Designing a nanobody against a halobacterial output domain

The target is a halobacterial output domain-containing protein from Haloarculaceae.

Target sequence: MDPLVEQRVGRDRSLSTAVVELVASVSNTRIETLPPLYDAVDPDLLDGAFARSGTGLIAFPYNGHIVSVSGDRTVAVYEG

Starting nanobody sequence: EVQLVESGGGLVQAGGSLRLSCVASGITIRDHILAWYRQPPGNERDWVATILDDRTFYADSVKGRFTVSRDNAKNTLYLQMNSLEPEDTATYYCWDQLYDIWGQGTLVTVSS

A model of the two together, with the target as the first chain:
Amino acid sequence: MDPLVEQRVGRDRSLSTAVVELVASVSNTRIETLPPLYDAVDPDLLDGAFARSGTGLIAFPYNGHIVSVSGDRTVAVYEG
Amino acid sequence: EVQLVESGGGLVQAGGSLRLSCVASGITIRDHILAWYRQPPGNERDWVATILDDRTFYADSVKGRFTVSRDNAKNTLYLQMNSLEPEDTATYYCWDQLYDIWGQGTLVTVSS
């Protein structure tokens, strides 16, 4: 089972911003046409989820895709 | 508790300039995706500009004339509007894409 795209996100970028940008890219659309991220996941939860630990996984549907975010700051986008 | 508040709208002659501000409270906008929209009288709300990290994106109708920026220390989003045209007349709104929060708008009227 392979993602459409996968990216390790540097600590100088928010995970929330990376998710929106990656989903826009996979969807061949502009960021402003995507649903708000909050409809799919709390951006503060996502950005703060791994601050104390580098383990775990958050997965959620967003714009017809499945998105996963891993504790090592890897964002993956799968076909929905 | 979470608010975006626009200001800086007003009446300006064609060819003039105006700077709009959008002050956020209850959230920190540093790592957010923020946008300006405008609603001309009697029309639908149209996208104007987006800022994400240090990158900016513009609608074709404003490219080269408008500049979006943010000041993280003041928790404020800006729209610098130059070479204004009567077709720029609208209520301007700021929007936080992550949280789907809109300001209440500031009116810009460009007279010919």

All structures and outcomes here are computed predictions, not verified by measurement.

Problem: In the starting binder, our first working design, CDR3 residue Leu98 nestles against target Ser16, Leu37 and Pro43 and shares a backbone hydrogen bond with Tyr38. Which should bind more strongly, this design or Leu98Ile?

Solution: The working design, by a wide predicted margin, so it stays. The mutant cannot be placed reliably on the target. Isoleucine branches closer to the backbone, which may spoil the fit.

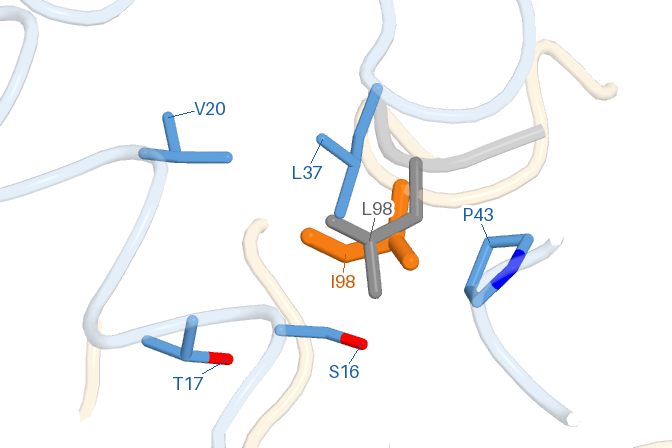
Leu98Ile beside target Ser16, Leu37 and Pro43, with the old side chain gray, the new one orange and target residues blue. Each close-up shows one of several predicted models, with close polar atoms joined by dashes; only those that persist from model to model count as bonds in the text.

Problem: Binder Ile33 touches target Thr17, Val20 and Ile31, while binder Tyr99 meets target Tyr38 and Pro43 and hydrogen-bonds to Asp44. Would Ile33Leu/Tyr99Phe mature affinity?

Solution: No, predicted affinity erodes badly, and no dependable binding mode emerges. The altered shape at 33 or the missing hydroxyl at 99 could be responsible.

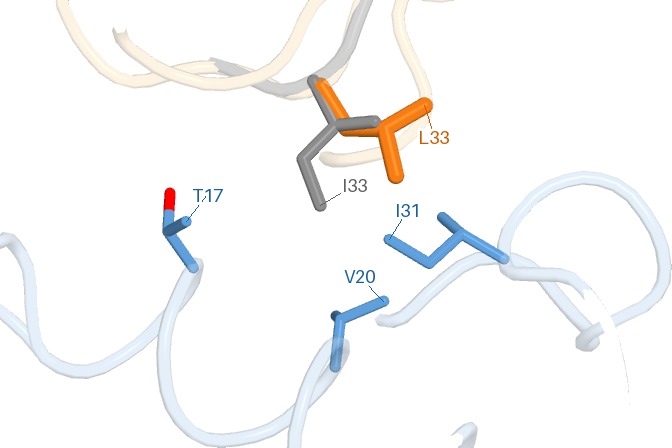
Ile33Leu laid onto the earlier pose, with target Thr17, Val20 and Ile31.

Problem: In CDR2, Leu52 rests on target Thr17. Is Leu52Ser bad news for binding?

Solution: No, the prediction is very good news, and this becomes the working design. Serine hydrogen-bonds to target Glu21. A small polar group probably suits that charged neighbor better than a greasy one.

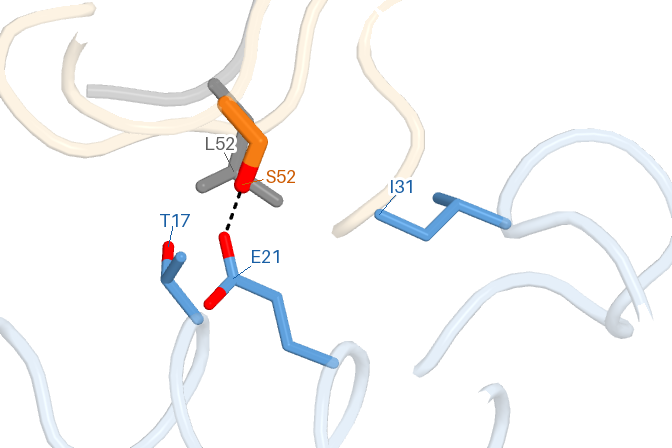
Leu52Ser with target Thr17, Glu21 and Ile31.

Problem: Binder Trp95 only grazes target Glu32, Leu34 and Pro36. In which direction does Trp95Arg push binding?

Solution: Predicted binding stays about level, and Trp95 is kept. Arginine also just brushes target Glu32 and Pro36, suggesting that this position contributes little, although binder Gln97 rearranges its contacts.

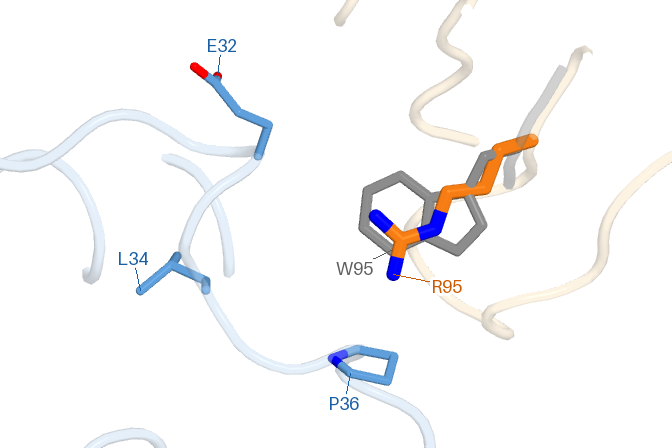
Trp95Arg with target Glu32, Leu34 and Pro36.

Problem: Binder Ser52 bonds to target Glu21, and binder Asp100 lies against target Pro36, near the similarly charged Asp39. Is binding impaired by Ser52Ile/Asp100Gln?

Solution: Yes, severely in the model, which finds no convincing placement. Isoleucine cannot make serine's hydrogen bond, a plausible cause, though the two mutations are not separated.

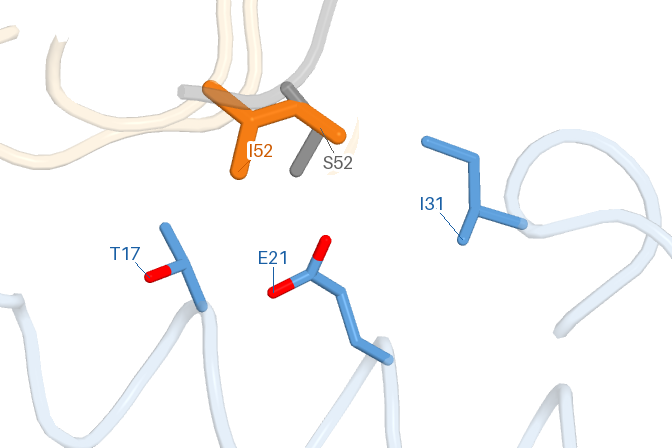
Ser52Ile with target Thr17, Glu21 and Ile31.

Problem: Ser52Lys alone replaces the same partner of target Glu21. Does it help, hurt or do nothing?

Solution: It hurts predicted binding greatly. The binder shifts, with lysine touching target Leu4 and forming a salt bridge to Glu79, while bonds to target Arg13, Thr17 and Leu37 disappear. Lysine may be too long for the original spot.

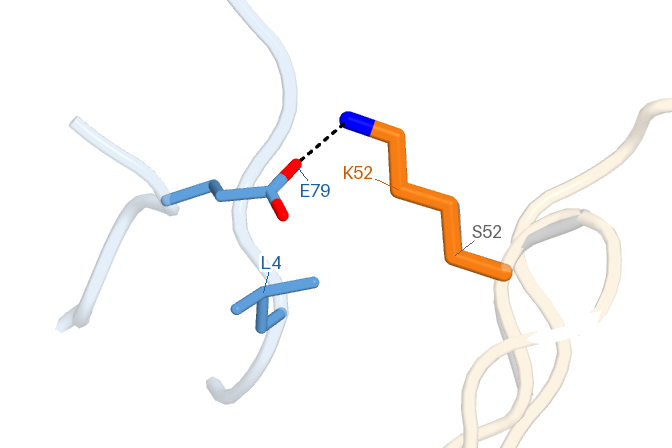
Ser52Lys with target Leu4 and Glu79, the old binder laid onto the new pose.

Problem: Binder Tyr99 contacts target Tyr38, Pro43 and Asp44, and binder Asp100 still sits by target Pro36 and Asp39. Which binds more strongly, Tyr99Gln/Asp100Asn or the working design?

Solution: The mutant is predicted to be stronger, and both mutations carry forward. Glutamine keeps the Pro43 contact and Asp44 hydrogen bond, while asparagine stays on Pro36. Relieving repulsion from target Asp39 may explain the gain, but neither mutation is tested alone.

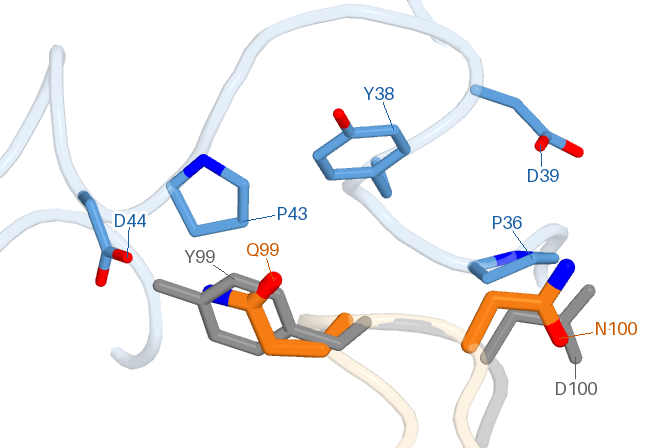
Tyr99Gln/Asp100Asn with target Pro36, Tyr38, Asp39, Pro43 and Asp44.

Problem: Binder Asp31 touches target Ser14 and bonds through its backbone to Thr17, which binder His32 skims. Binder Gln97 contacts target Val20 and hydrogen-bonds to Pro35, Leu37 and Tyr62. Would Asp31Gly/His32Asn/Gln97Phe mature affinity?

Solution: No, computed affinity falls steeply, leaving the pose uncertain. Phenylalanine cannot supply glutamine's side-chain hydrogen bonds, though the CDR1 mutations may also matter.

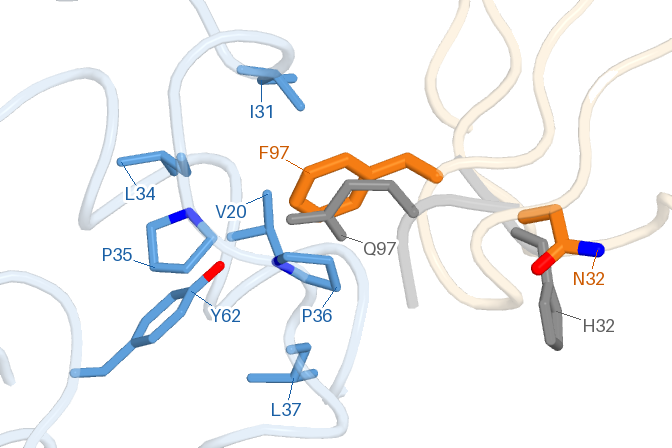
Gln97Phe and His32Asn with target Val20, Pro35, Leu37 and Tyr62.

Problem: Binder Asp31 meets target Ser14 and Thr17, and binder Leu98 sits among target Ser16, Leu37 and Pro43. Is Asp31Phe/Leu98Phe bad news?

Solution: Yes, very bad news for predicted binding. Phe31 additionally reaches target Asp47, and Phe98 target Val20. However, the backbone bond to target Leu37 passes from binder Gln97 to Phe98, and binder Gln99 leaves target Pro43. The added bulk may unseat CDR3.

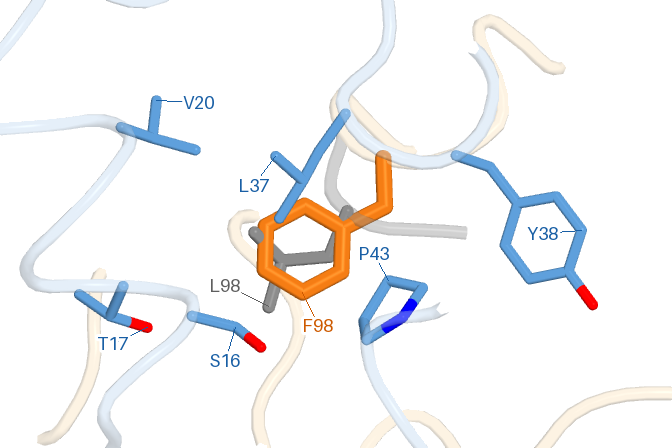
Leu98Phe with target Ser16, Val20, Leu37, Tyr38 and Pro43.

Problem: Binder Asp53 forms a salt bridge with target Arg13, binder Phe57 grazes target Ile31, and binder Gln97 bonds to target Pro35, Leu37 and Tyr62. Which way does Asp53Glu/Phe57Leu/Gln97Phe push binding?

Solution: Sharply downward in the prediction, with no trustworthy complex. Gln97Phe again comes under suspicion, but again has company.

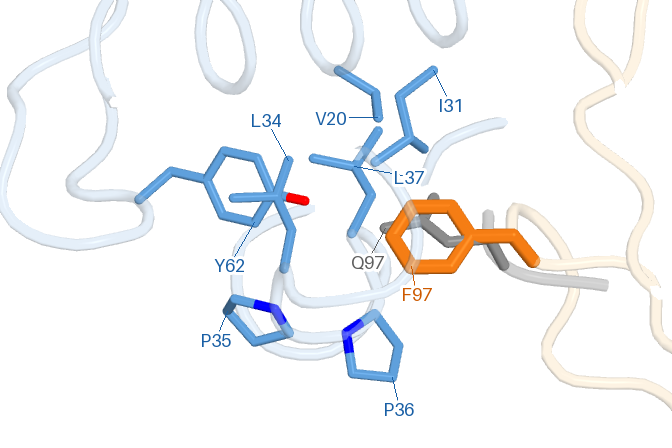
Gln97Phe with target Val20, Pro35, Leu37 and Tyr62.

Problem: Binder Ile33 and Leu98 cover hydrophobic target residues, including Val20, Ile31 and Leu37. Is binding impaired by Ile33Met/Leu98Val?

Solution: Yes, it is expected to be far weaker, and the binder finds no clear seat. Both replacements are hydrophobic, so side-chain shape probably matters too.

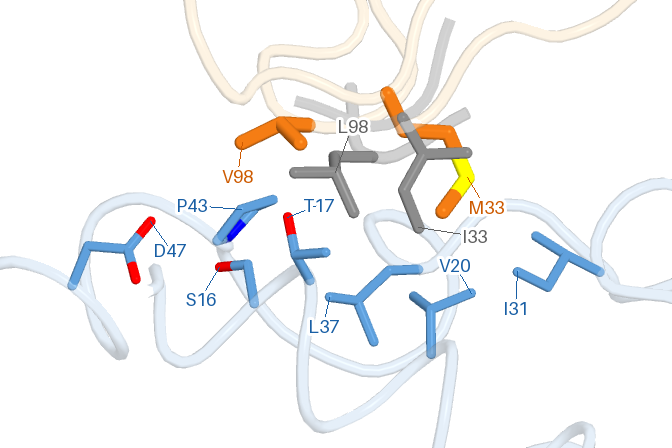
Ile33Met/Leu98Val with target Ser16, Thr17, Val20, Ile31, Leu37 and Pro43.

Problem: Binder His32 skims target Thr17, binder Ile33 covers target Thr17, Val20 and Ile31, and binder Trp95 now rests on target Pro36. Is His32Arg/Ile33Leu/Trp95His helpful, harmful or neutral?

Solution: Very harmful to modelled binding, with no reliable structure to inspect. Ile33Leu also appears in an earlier losing mutant, which hints at its role without proving it.

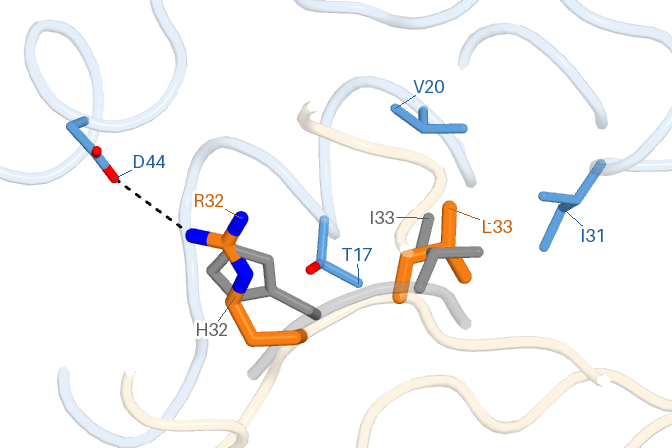
His32Arg/Ile33Leu with target Thr17, Val20, Ile31 and Asp44.

Problem: Binder Ser52 bonds to target Glu21, which binder Arg55 just reaches, and binder Asn100 lies on target Pro36. Which binds more strongly, Ser52Glu/Arg55Lys/Asn100Val or the working design?

Solution: The working design is predicted to be far stronger. The mutant's placement is unresolved, but glutamate at 52 could repel target Glu21.

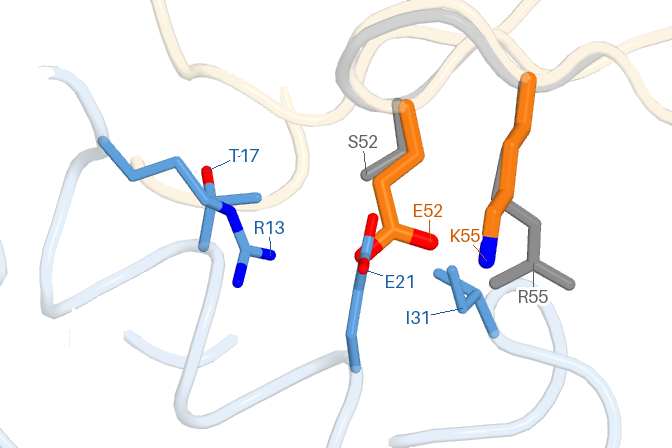
Ser52Glu/Arg55Lys laid onto the earlier pose, with target Arg13, Thr17, Glu21 and Ile31.

Problem: Binder Asp31 contacts target Ser14 and Thr17, while binder Ser52 and Arg55 face target Glu21. Would Asp31Tyr/Ser52His/Arg55Asp count as affinity maturation?

Solution: No, predicted affinity drops heavily. Tyrosine retains the backbone bond to Thr17, histidine bonds to Glu21 and presses on target Ile31, and aspartate has no lasting partner. These contacts do not explain the loss, though crowding at 52 or negative charge near Glu21 might.

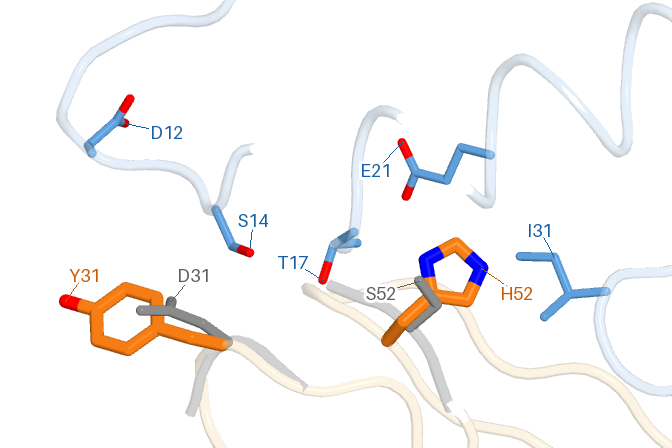
Asp31Tyr/Ser52His with target Ser14, Thr17, Glu21 and Ile31.

Problem: Binder Ile33 spans target Thr17, Val20 and Ile31, and binder Asn100 touches target Pro36. Is Ile33Pro/Asn100Ser bad news?

Solution: Yes, the predicted loss is large. Serine still touches Pro36, but proline reaches only Thr17, and binder Gln97 loses target Val20 and Tyr62. Poorer coverage of the hydrophobic patch is a likely contributor.

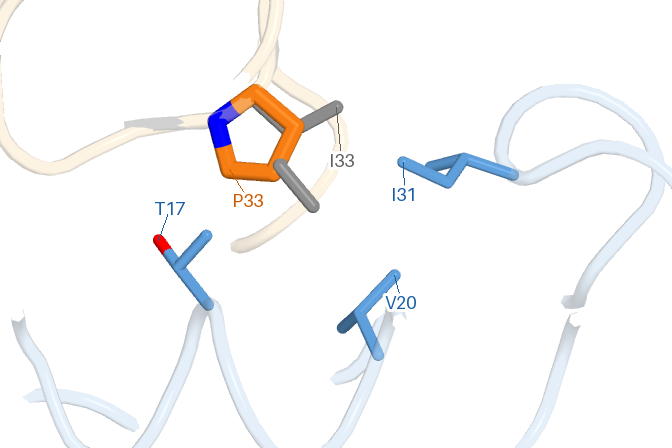
Ile33Pro with target Thr17, Val20 and Ile31.

Problem: Binder Asp31 meets target Ser14 and Thr17, binder Thr50 hardly reaches target Glu32, and binder Gln99 contacts target Pro43 and Asp44. In which direction does Asp31Asn/Thr50Leu/Gln99Tyr push binding?

Solution: Upward in the prediction, and all three mutations are kept. Leucine settles against target Ile31 and Glu32, and binder Phe57 joins it on Ile31. Asparagine preserves the backbone bond to Thr17, while the restored tyrosine lies against Pro43 and bonds to Asp44. Fuller packing may outweigh binder Leu98 losing target Pro43, though no single mutation can take the credit.

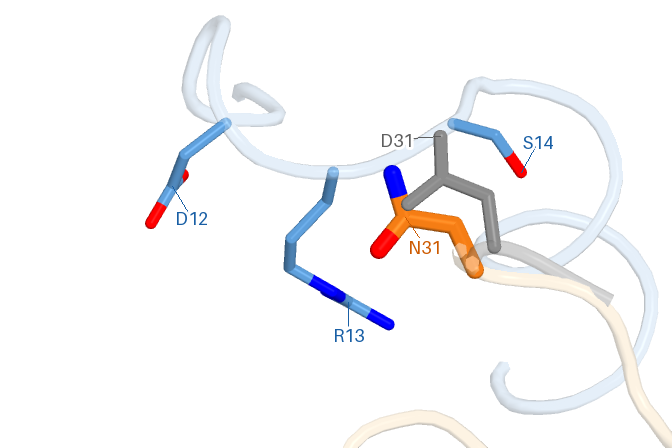
Asp31Asn with target Asp12, Arg13 and Ser14.

The best design overall carries Asp31Asn/Thr50Leu/Leu52Ser/Asp100Asn. It is predicted to bind far better than the starting nanobody, with a confidently modelled interface.

Final sequence: EVQLVESGGGLVQAGGSLRLSCVASGITIRNHILAWYRQPPGNERDWVALISDDRTFYADSVKGRFTVSRDNAKNTLYLQMNSLEPEDTATYYCWDQLYNIWGQGTLVTVSS

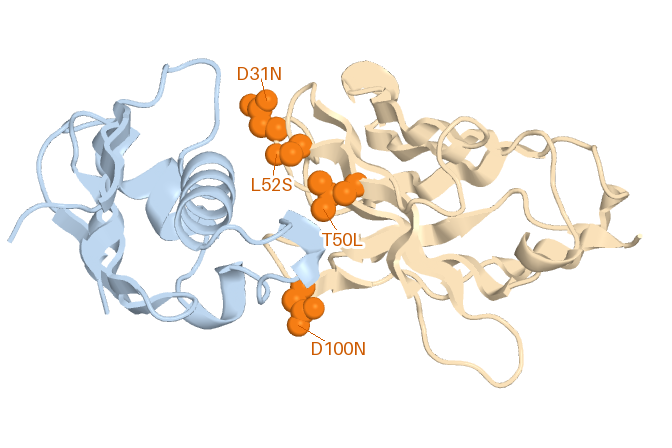
The final complex, with the target pale blue, the binder pale orange and side chains that differ from the start as orange spheres.

The predictions favor a binder whose CDR3 pairs with the backbone of target Leu37 and Tyr38, using Gln97 for further hydrogen bonds and Leu98 for a close hydrophobic fit. Beside them, the better designs have a hydrogen-bonding tyrosine or glutamine at 99 for target Asp44, and neutral asparagine at 100 near target Asp39. Binder Ile33 and Leu50 cover the patch around target Val20 and Ile31. Small, polar Ser52 and positive Arg55 on the binder face target Glu21, while binder Asp53 pairs with target Arg13.

The clearest things to avoid are isoleucine at binder position 98 and leucine or lysine at 52. Replacing Ile33, putting phenylalanine at 97, resizing Leu98 or adding acids near target Glu21 also looks unfavorable, though that evidence comes only from combined mutations.